The surface this nanobody covers is a patchwork of loops, helices and strands on a STAS/SEC14 domain-containing protein from Microscilla. All structures and binding outcomes here come from computation, not experiment. Residues are numbered sequentially along each chain, not by an antibody scheme.

Target: METLRSTPFIITYLDAVNKLLVDVWQEGSQGMNPENFKTTLTQWKQLVIENAVTAALIDARQMKFMIDPDLQEWSGVHVAAPAAEAGLRKMATLLPTSIFEKVSVQQTINEHPDRVQLKRQYFDSENEAKQWLLG

Starting nanobody: QVQLQESGGGLVQPGGSLRLSCAASGSISGLLLIGWYRQAPGKQREQVATIIILGIIVYADSVKGRFTISRDNAKNTVYLQMNSLKPEDTAVYYCNALQSLSGGEEPDSWGQGTQVTVSS

Here is the predicted structure of the unmutated complex.
Amino acid sequence: METLRSTPFIITYLDAVNKLLVDVWQEGSQGMNPENFKTTLTQWKQLVIENAVTAALIDARQMKFMIDPDLQEWSGVHVAAPAAEAGLRKMATLLPTSIFEKVSVQQTINEHPDRVQLKRQYFDSENEAKQWLLG
Amino acid sequence: QVQLQESGGGLVQPGGSLRLSCAASGSISGLLLIGWYRQAPGKQREQVATIIILGIIVYADSVKGRFTISRDNAKNTVYLQMNSLKPEDTAVYYCNALQSLSGGEEPDSWGQGTQVTVSS
């Protein structure tokens, strides 16, 4: 995989053969604010479009930034929807196992309607996430 | 450890609405999750509505479309708007937060609970 960006907040890799974008959130995300979060996701959208990405793996297991509801809504409208229009079809998010122990996150599959053609699923296993993304 | 204080419980008729509040003693931006659980007499405590990292919101199937979780960053407060209440929503509602950081065992935090009663 090729490294496309590396910041204190996130590292992004491209698997061009599989048209897969892999993002690994870093502990440095604890220092984020709404403005640099928006910049980070805008750059992500650009990478999806420029590289014709159809699948995305978001590794949030080290992420230390809980975005507010306004920022969540902004991300759906300005990042996820344009990415889906450009060809993104599947998005898997890796979450810490401790979250799965508290909530039934896997029950949210296909319950967050973005675009009809974009599927989202949550995992605590990288292998299961990749199988779902590329299967 | 974050301290949590609930308020807003009470008695309401079926079809009515209530708004619960949970005030956190510190910034909620550093939490892995914050949200609401409930426990009816003789039943296990169950998840109701939770905000987790990335702003992902998880609702129990039984409350989808009726309950809305939200937060106010300036007040470090999380809300549960409960509409179209049913008798089966009667329970003690607890605020819960997890601040588990890498490298250590961190027990989750619970509020003392607030009673919601929906009487027919």

Each mutant is made from and compared with the reference, the best design so far. Mutations are always in the binder.

Is serine 29 to leucine, in CDR1, a predicted improvement over the reference? No, it is on par. Ser29 makes a backbone hydrogen bond with the target's Met66, whereas leucine only grazes that residue. The bond seems dispensable, and the reference stays.

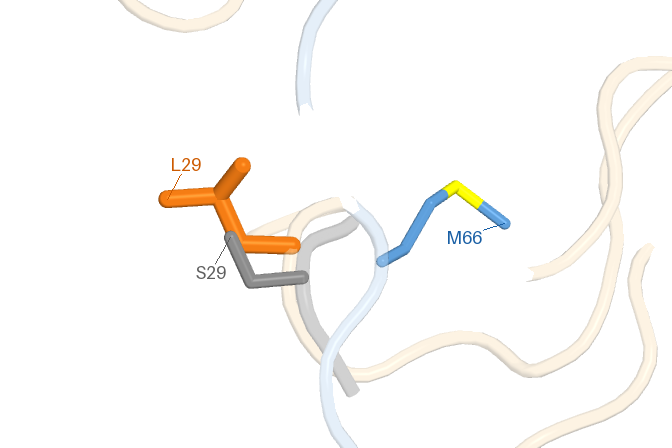
Serine 29 to leucine beside target Met66, with the old side chain gray, the new orange and target residues blue. These views use one predicted model apiece and draw its polar contacts as dashes; the text follows the consensus of the predictions, so the two can differ.

Do leucine 31 to asparagine, leucine 54 to valine and serine 100 to tyrosine improve predicted recognition? No, it worsens sharply, and they are dropped. In the reference, Leu54 rests on target Ala60 and Met63, while Leu31 and Ser100 brush target Met66 and Lys64, respectively. The mutant cannot be placed reliably, so contacts cannot identify a culprit.

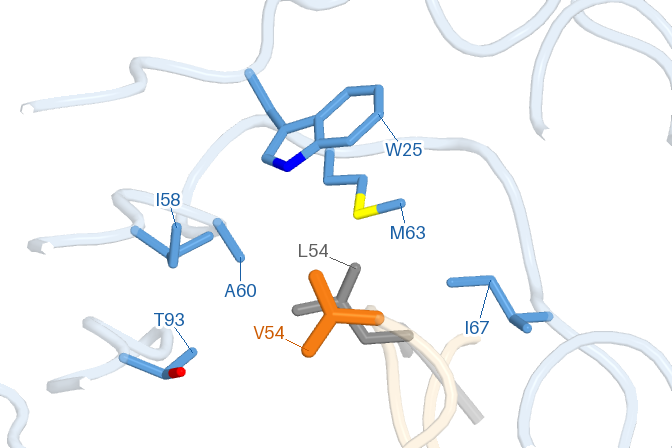
Leucine 54 to valine amid target Ala60, Met63 and Ile67.

If we introduced leucine 32 to isoleucine, should we expect better binding? No, expect no meaningful change. Both isomers lightly touch target Met63, Met66 and Ile99, and only a faint contact with target Ser98 disappears. Branching probably matters little in so loose a fit. The reference stands.

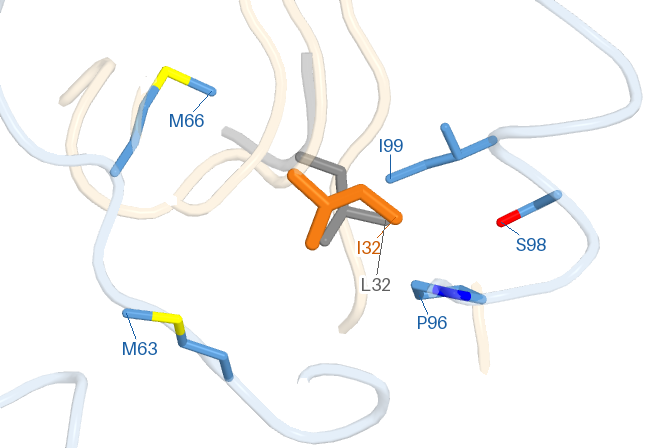
Leucine 32 to isoleucine near target Met63, Met66 and Ile99.

For predicted binding, are threonine 50 to serine and leucine 54 to methionine, both in CDR2, an upgrade or a downgrade? Neither; a sideways move, which is not kept. Serine lacks threonine's methyl group and loosens the contact with target Val103, and binder Val58 leaves target Val105. Methionine, also nonpolar, takes over leucine's place against target Ala60 and Met63.

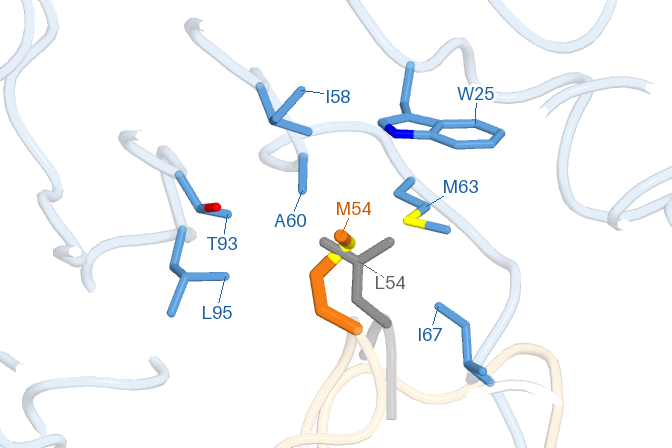
Leucine 54 to methionine beside target Ala60 and Met63.

Are isoleucine 56 to leucine and glutamate 105 to lysine a predicted improvement? Yes, and this mutant becomes the reference. Position 56 lies against target Tyr122 either way, and position 105, in CDR3, has no lasting contact with either charge. Nearby, binder Ile53 trades target Ala60, Leu95 and Ile99 for Met63 and Phe65, and binder Ile57 gains target Pro69. This reseating of CDR2 may help, but neither mutation can be credited alone.

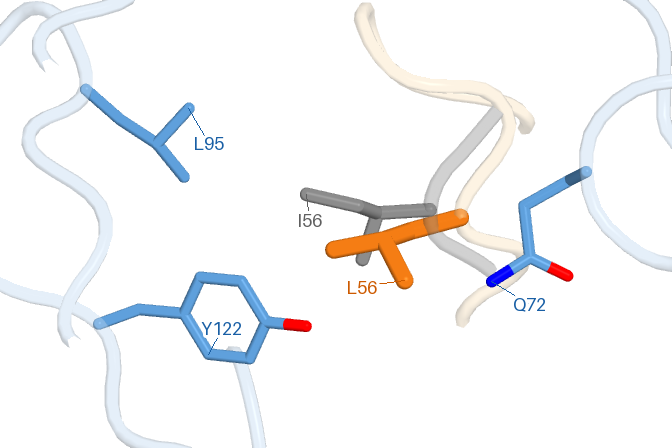
Isoleucine 56 to leucine near target Gln72, Leu95 and Tyr122.

Does isoleucine 28 to aspartate improve predicted recognition? Yes, greatly, and it is carried forward. Isoleucine skims target Met66, while aspartate holds no steady contact, so the effect is probably indirect. Binder Ser29 swaps its backbone bond with Met66 for a hydrogen bond to target Gln30, and binder Leu31 settles onto Met66, although the binder's Val58 and Arg71 lose contacts. A charged side chain content to face water may let CDR1 sit better.

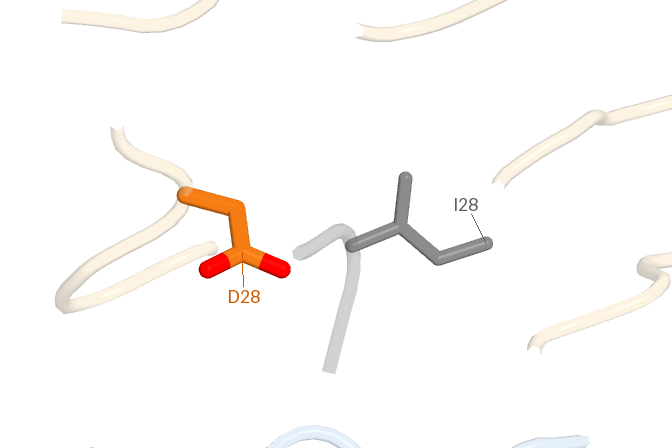
Isoleucine 28 to aspartate, with the old binder laid onto the new pose and no target residue close enough to draw.

If we introduced threonine 50 to aspartate, glycine 55 to lysine and isoleucine 57 to leucine, should we expect better binding? No, expect a steep decline. Aspartate puts a charge against the target's nonpolar Val103. Lysine presses on target Pro69 and Gln72, which glycine only brushes, while position 57 and binder Ile51 both lose Pro69. An ill-placed charge or crowding could be responsible, and the set is discarded.

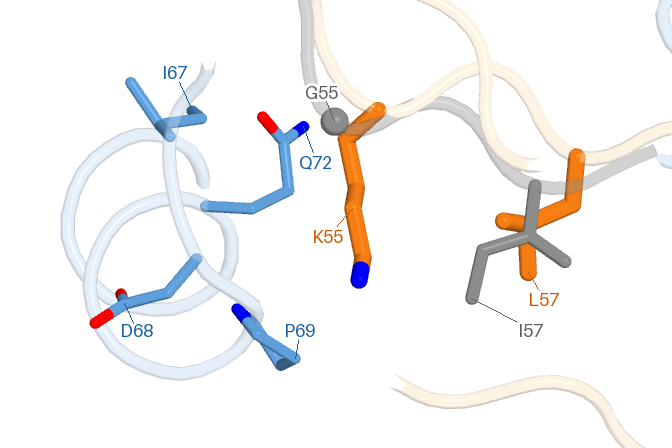
Glycine 55 to lysine and isoleucine 57 to leucine by target Ile67, Asp68, Pro69 and Gln72.

For predicted binding, is glutamate 106 to valine an upgrade or a downgrade? A downgrade, so glutamate stays. It hydrogen-bonds to target Ser98, which valine's hydrocarbon side chain cannot do. That loss is the likely cause, along with binder Leu33 and Ile34 leaving target Ile99 and Met66.

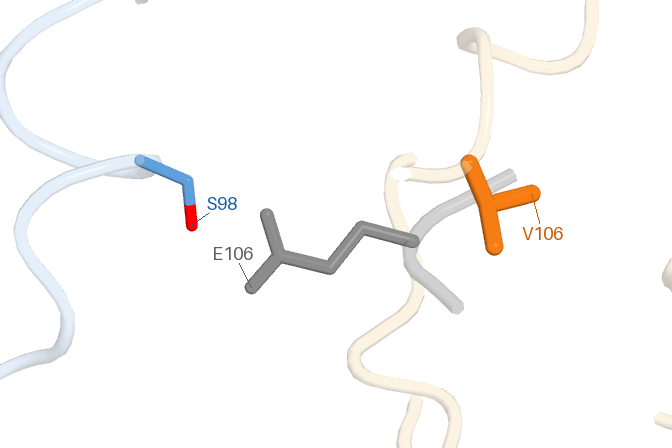
Glutamate 106 to valine beside target Ser98.

Is valine 58 to asparagine a predicted improvement? No, it is a step backward, and valine remains. Valine just reaches target Ser104; asparagine also skims target Val103, Gln106 and Thr108 but forms no hydrogen bond. The cost may lie elsewhere, as binder Ile53 loses its backbone bond with target Ile67 and binder Leu54 leaves target Thr93.

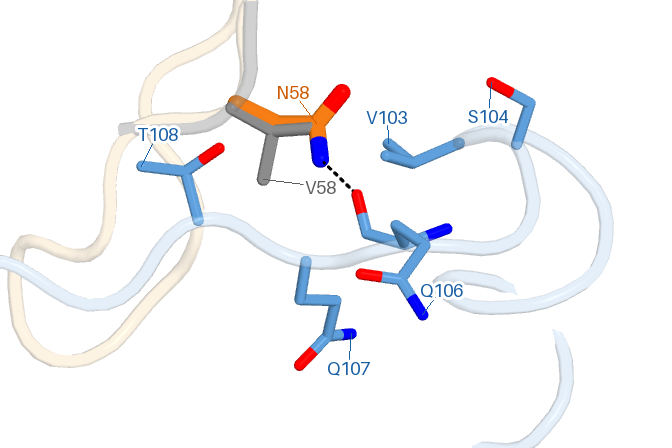
Valine 58 to asparagine near target Val103, Ser104, Gln106 and Thr108.

Do isoleucine 53 to tyrosine, leucine 54 to isoleucine and leucine 56 to asparagine improve predicted recognition? Yes, and all three enter the reference. Tyr53 gives up target Phe65 but keeps Met63, Met66 and the backbone bond with Ile67. It also spreads over target Ala60, Leu95, Pro96 and Ile99 and hydrogen-bonds to the Ala60 backbone; a ring with a polar tip plausibly suits this oily pocket.

Position 54 leaves target Ala60, Met63 and Thr93, keeps Leu95, and gains Tyr122 and a backbone bond to Gln72. Asn56 replaces leucine's packing on target Ile109 and Tyr122 with hydrogen bonds to Gln72 and Tyr122. The gain belongs to the set.

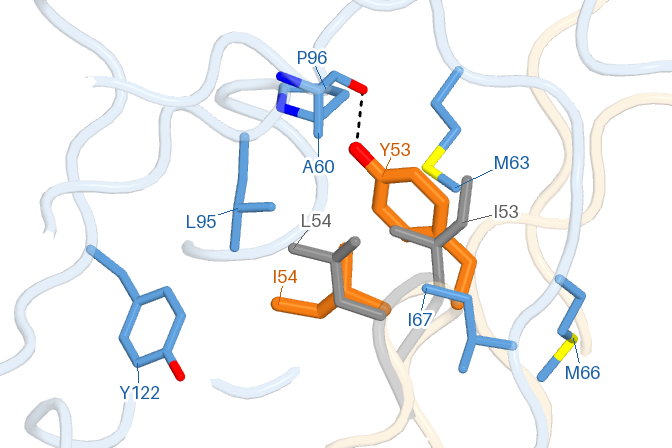
Isoleucine 53 to tyrosine and leucine 54 to isoleucine among target Ala60, Met63, Leu95 and Tyr122.

If we introduced serine 100 to tyrosine alone, should we expect better binding? No, expect a decline. Serine hydrogen-bonds with target Lys64, partly through backbone. Tyrosine instead leans on Lys64 and bonds to target Gln62, while binder Ser29 and Glu106 lose their hydrogen bonds. The ring seems to disturb more than it adds, and serine is kept.

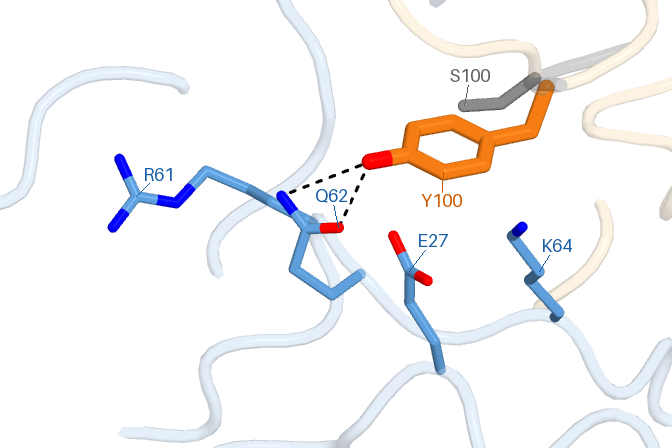
Serine 100 to tyrosine near target Gln62 and Lys64.

For predicted binding, is leucine 98 to proline an upgrade or a downgrade? A large downgrade, and it is dropped. Leucine sits against target Ser98, whereas proline scarcely reaches target Lys102. The pose shifts, with binder Tyr37 losing its bond to the Lys102 backbone and binder Thr50 leaving target Val103. Proline's constrained backbone probably reshapes the base of CDR3.

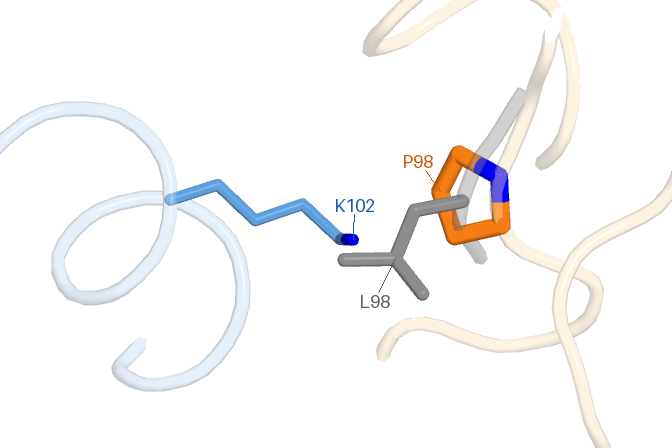
Leucine 98 to proline near target Lys102, with the old binder laid onto the new pose.

Are isoleucine 51 to methionine, tyrosine 53 to tryptophan and asparagine 56 to leucine a predicted improvement? No, a step backward, leaving the reference unchanged. Position 51 keeps target Pro69 but loses Met66. Tryptophan covers most of tyrosine's pocket, bonding to the backbone of target Met63 instead of Ala60. Leucine touches target Tyr122 but cannot make asparagine's hydrogen bonds. Any of these changes might contribute.

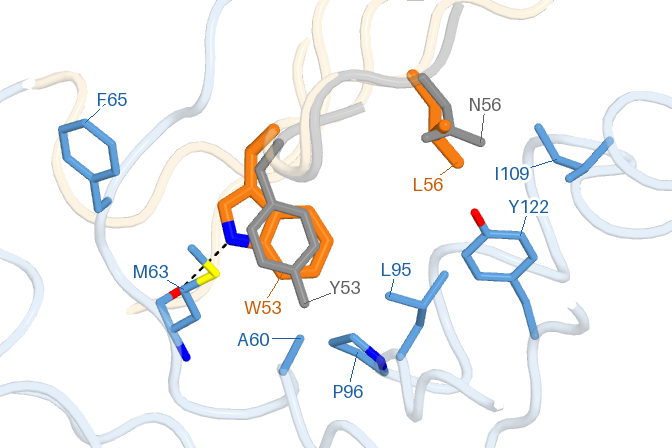
Tyrosine 53 to tryptophan and asparagine 56 to leucine near target Ala60, Met63 and Tyr122.

Do leucine 32 to methionine, isoleucine 57 to tryptophan and valine 58 to methionine improve predicted recognition? No, it worsens, and none is kept. Met32 adds target Ile99 to leucine's contact with Pro96, Trp57 stays on target Pro69, and Met58 newly reaches target Val103. Yet binder Ile51 loses Pro69, Tyr53 loses Ile99, and Gly55 loses its backbone bond with target Ile67. The added bulk may displace well-seated neighbors.

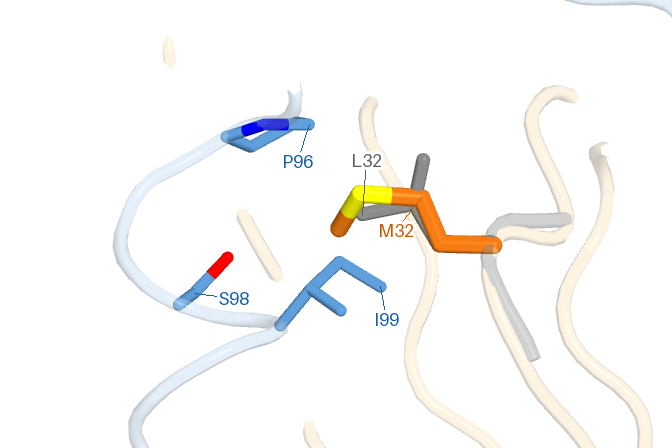
Leucine 32 to methionine beside target Pro96, Ser98 and Ile99.

If we introduced threonine 50 to glycine and glycine 55 to glutamine, should we expect better binding? No, expect a large decline, so both are rejected. Position 50 loses target Val103. Glutamine bonds with target Gln72 and Ser75 but forfeits glycine's backbone bond with target Ile67. Both mutants that give position 55 a side chain fare much worse, suggesting a tight fit, though both also change position 50.

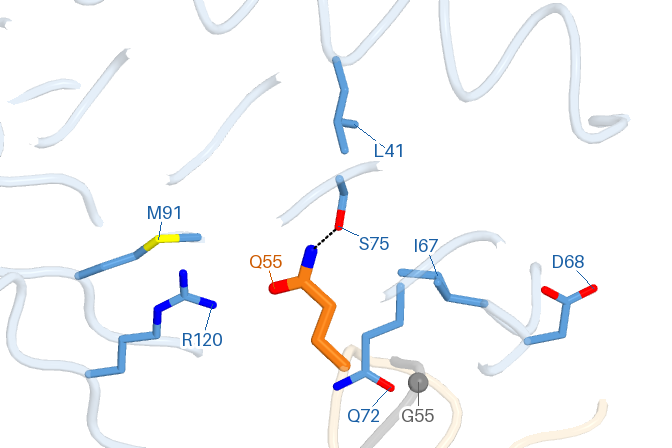
Glycine 55 to glutamine near target Ile67, Gln72 and Ser75.

The best design overall carries Asp28, Tyr53, Ile54, Asn56 and Lys105. It has a confidently modelled interface and is predicted to bind far better than the starting nanobody.

Final nanobody: QVQLQESGGGLVQPGGSLRLSCAASGSDSGLLLIGWYRQAPGKQREQVATIIYIGNIVYADSVKGRFTISRDNAKNTVYLQMNSLKPEDTAVYYCNALQSLSGGKEPDSWGQGTQVTVSS

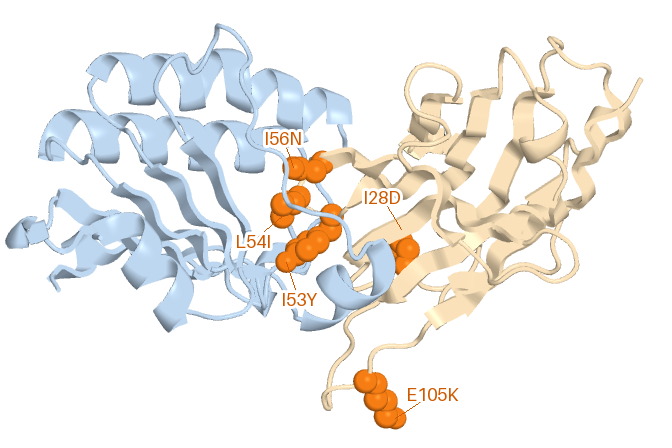
The final complex, with the target pale blue, the binder pale orange and the changed side chains as orange spheres.

The predictions favor an interface centered on CDR2. Tyr53 fills the target's nonpolar pocket around Ala60, Met63, Leu95 and Ile99, Ile54 lies on target Leu95 and Tyr122, and Asn56 offers an amide to target Gln72 and Tyr122, a trio supported as a set. Gly55 pairs with the backbone of target Ile67. Modest side chains at binder positions 50, 51 and 57 cover target Val103, Met66 and Pro69.

Around this core, the predictions favor aspartate at binder position 28, leucine at 98, and the hydrogen-bonding Ser100 and Glu106, while binder Tyr37, Asn96 and Asp108 hold target Lys102. They disfavor proline at 98, tyrosine at 100, valine at 106, asparagine at 58 and, less certainly, a side chain at 55 or extra bulk that gains contacts at its neighbors' expense.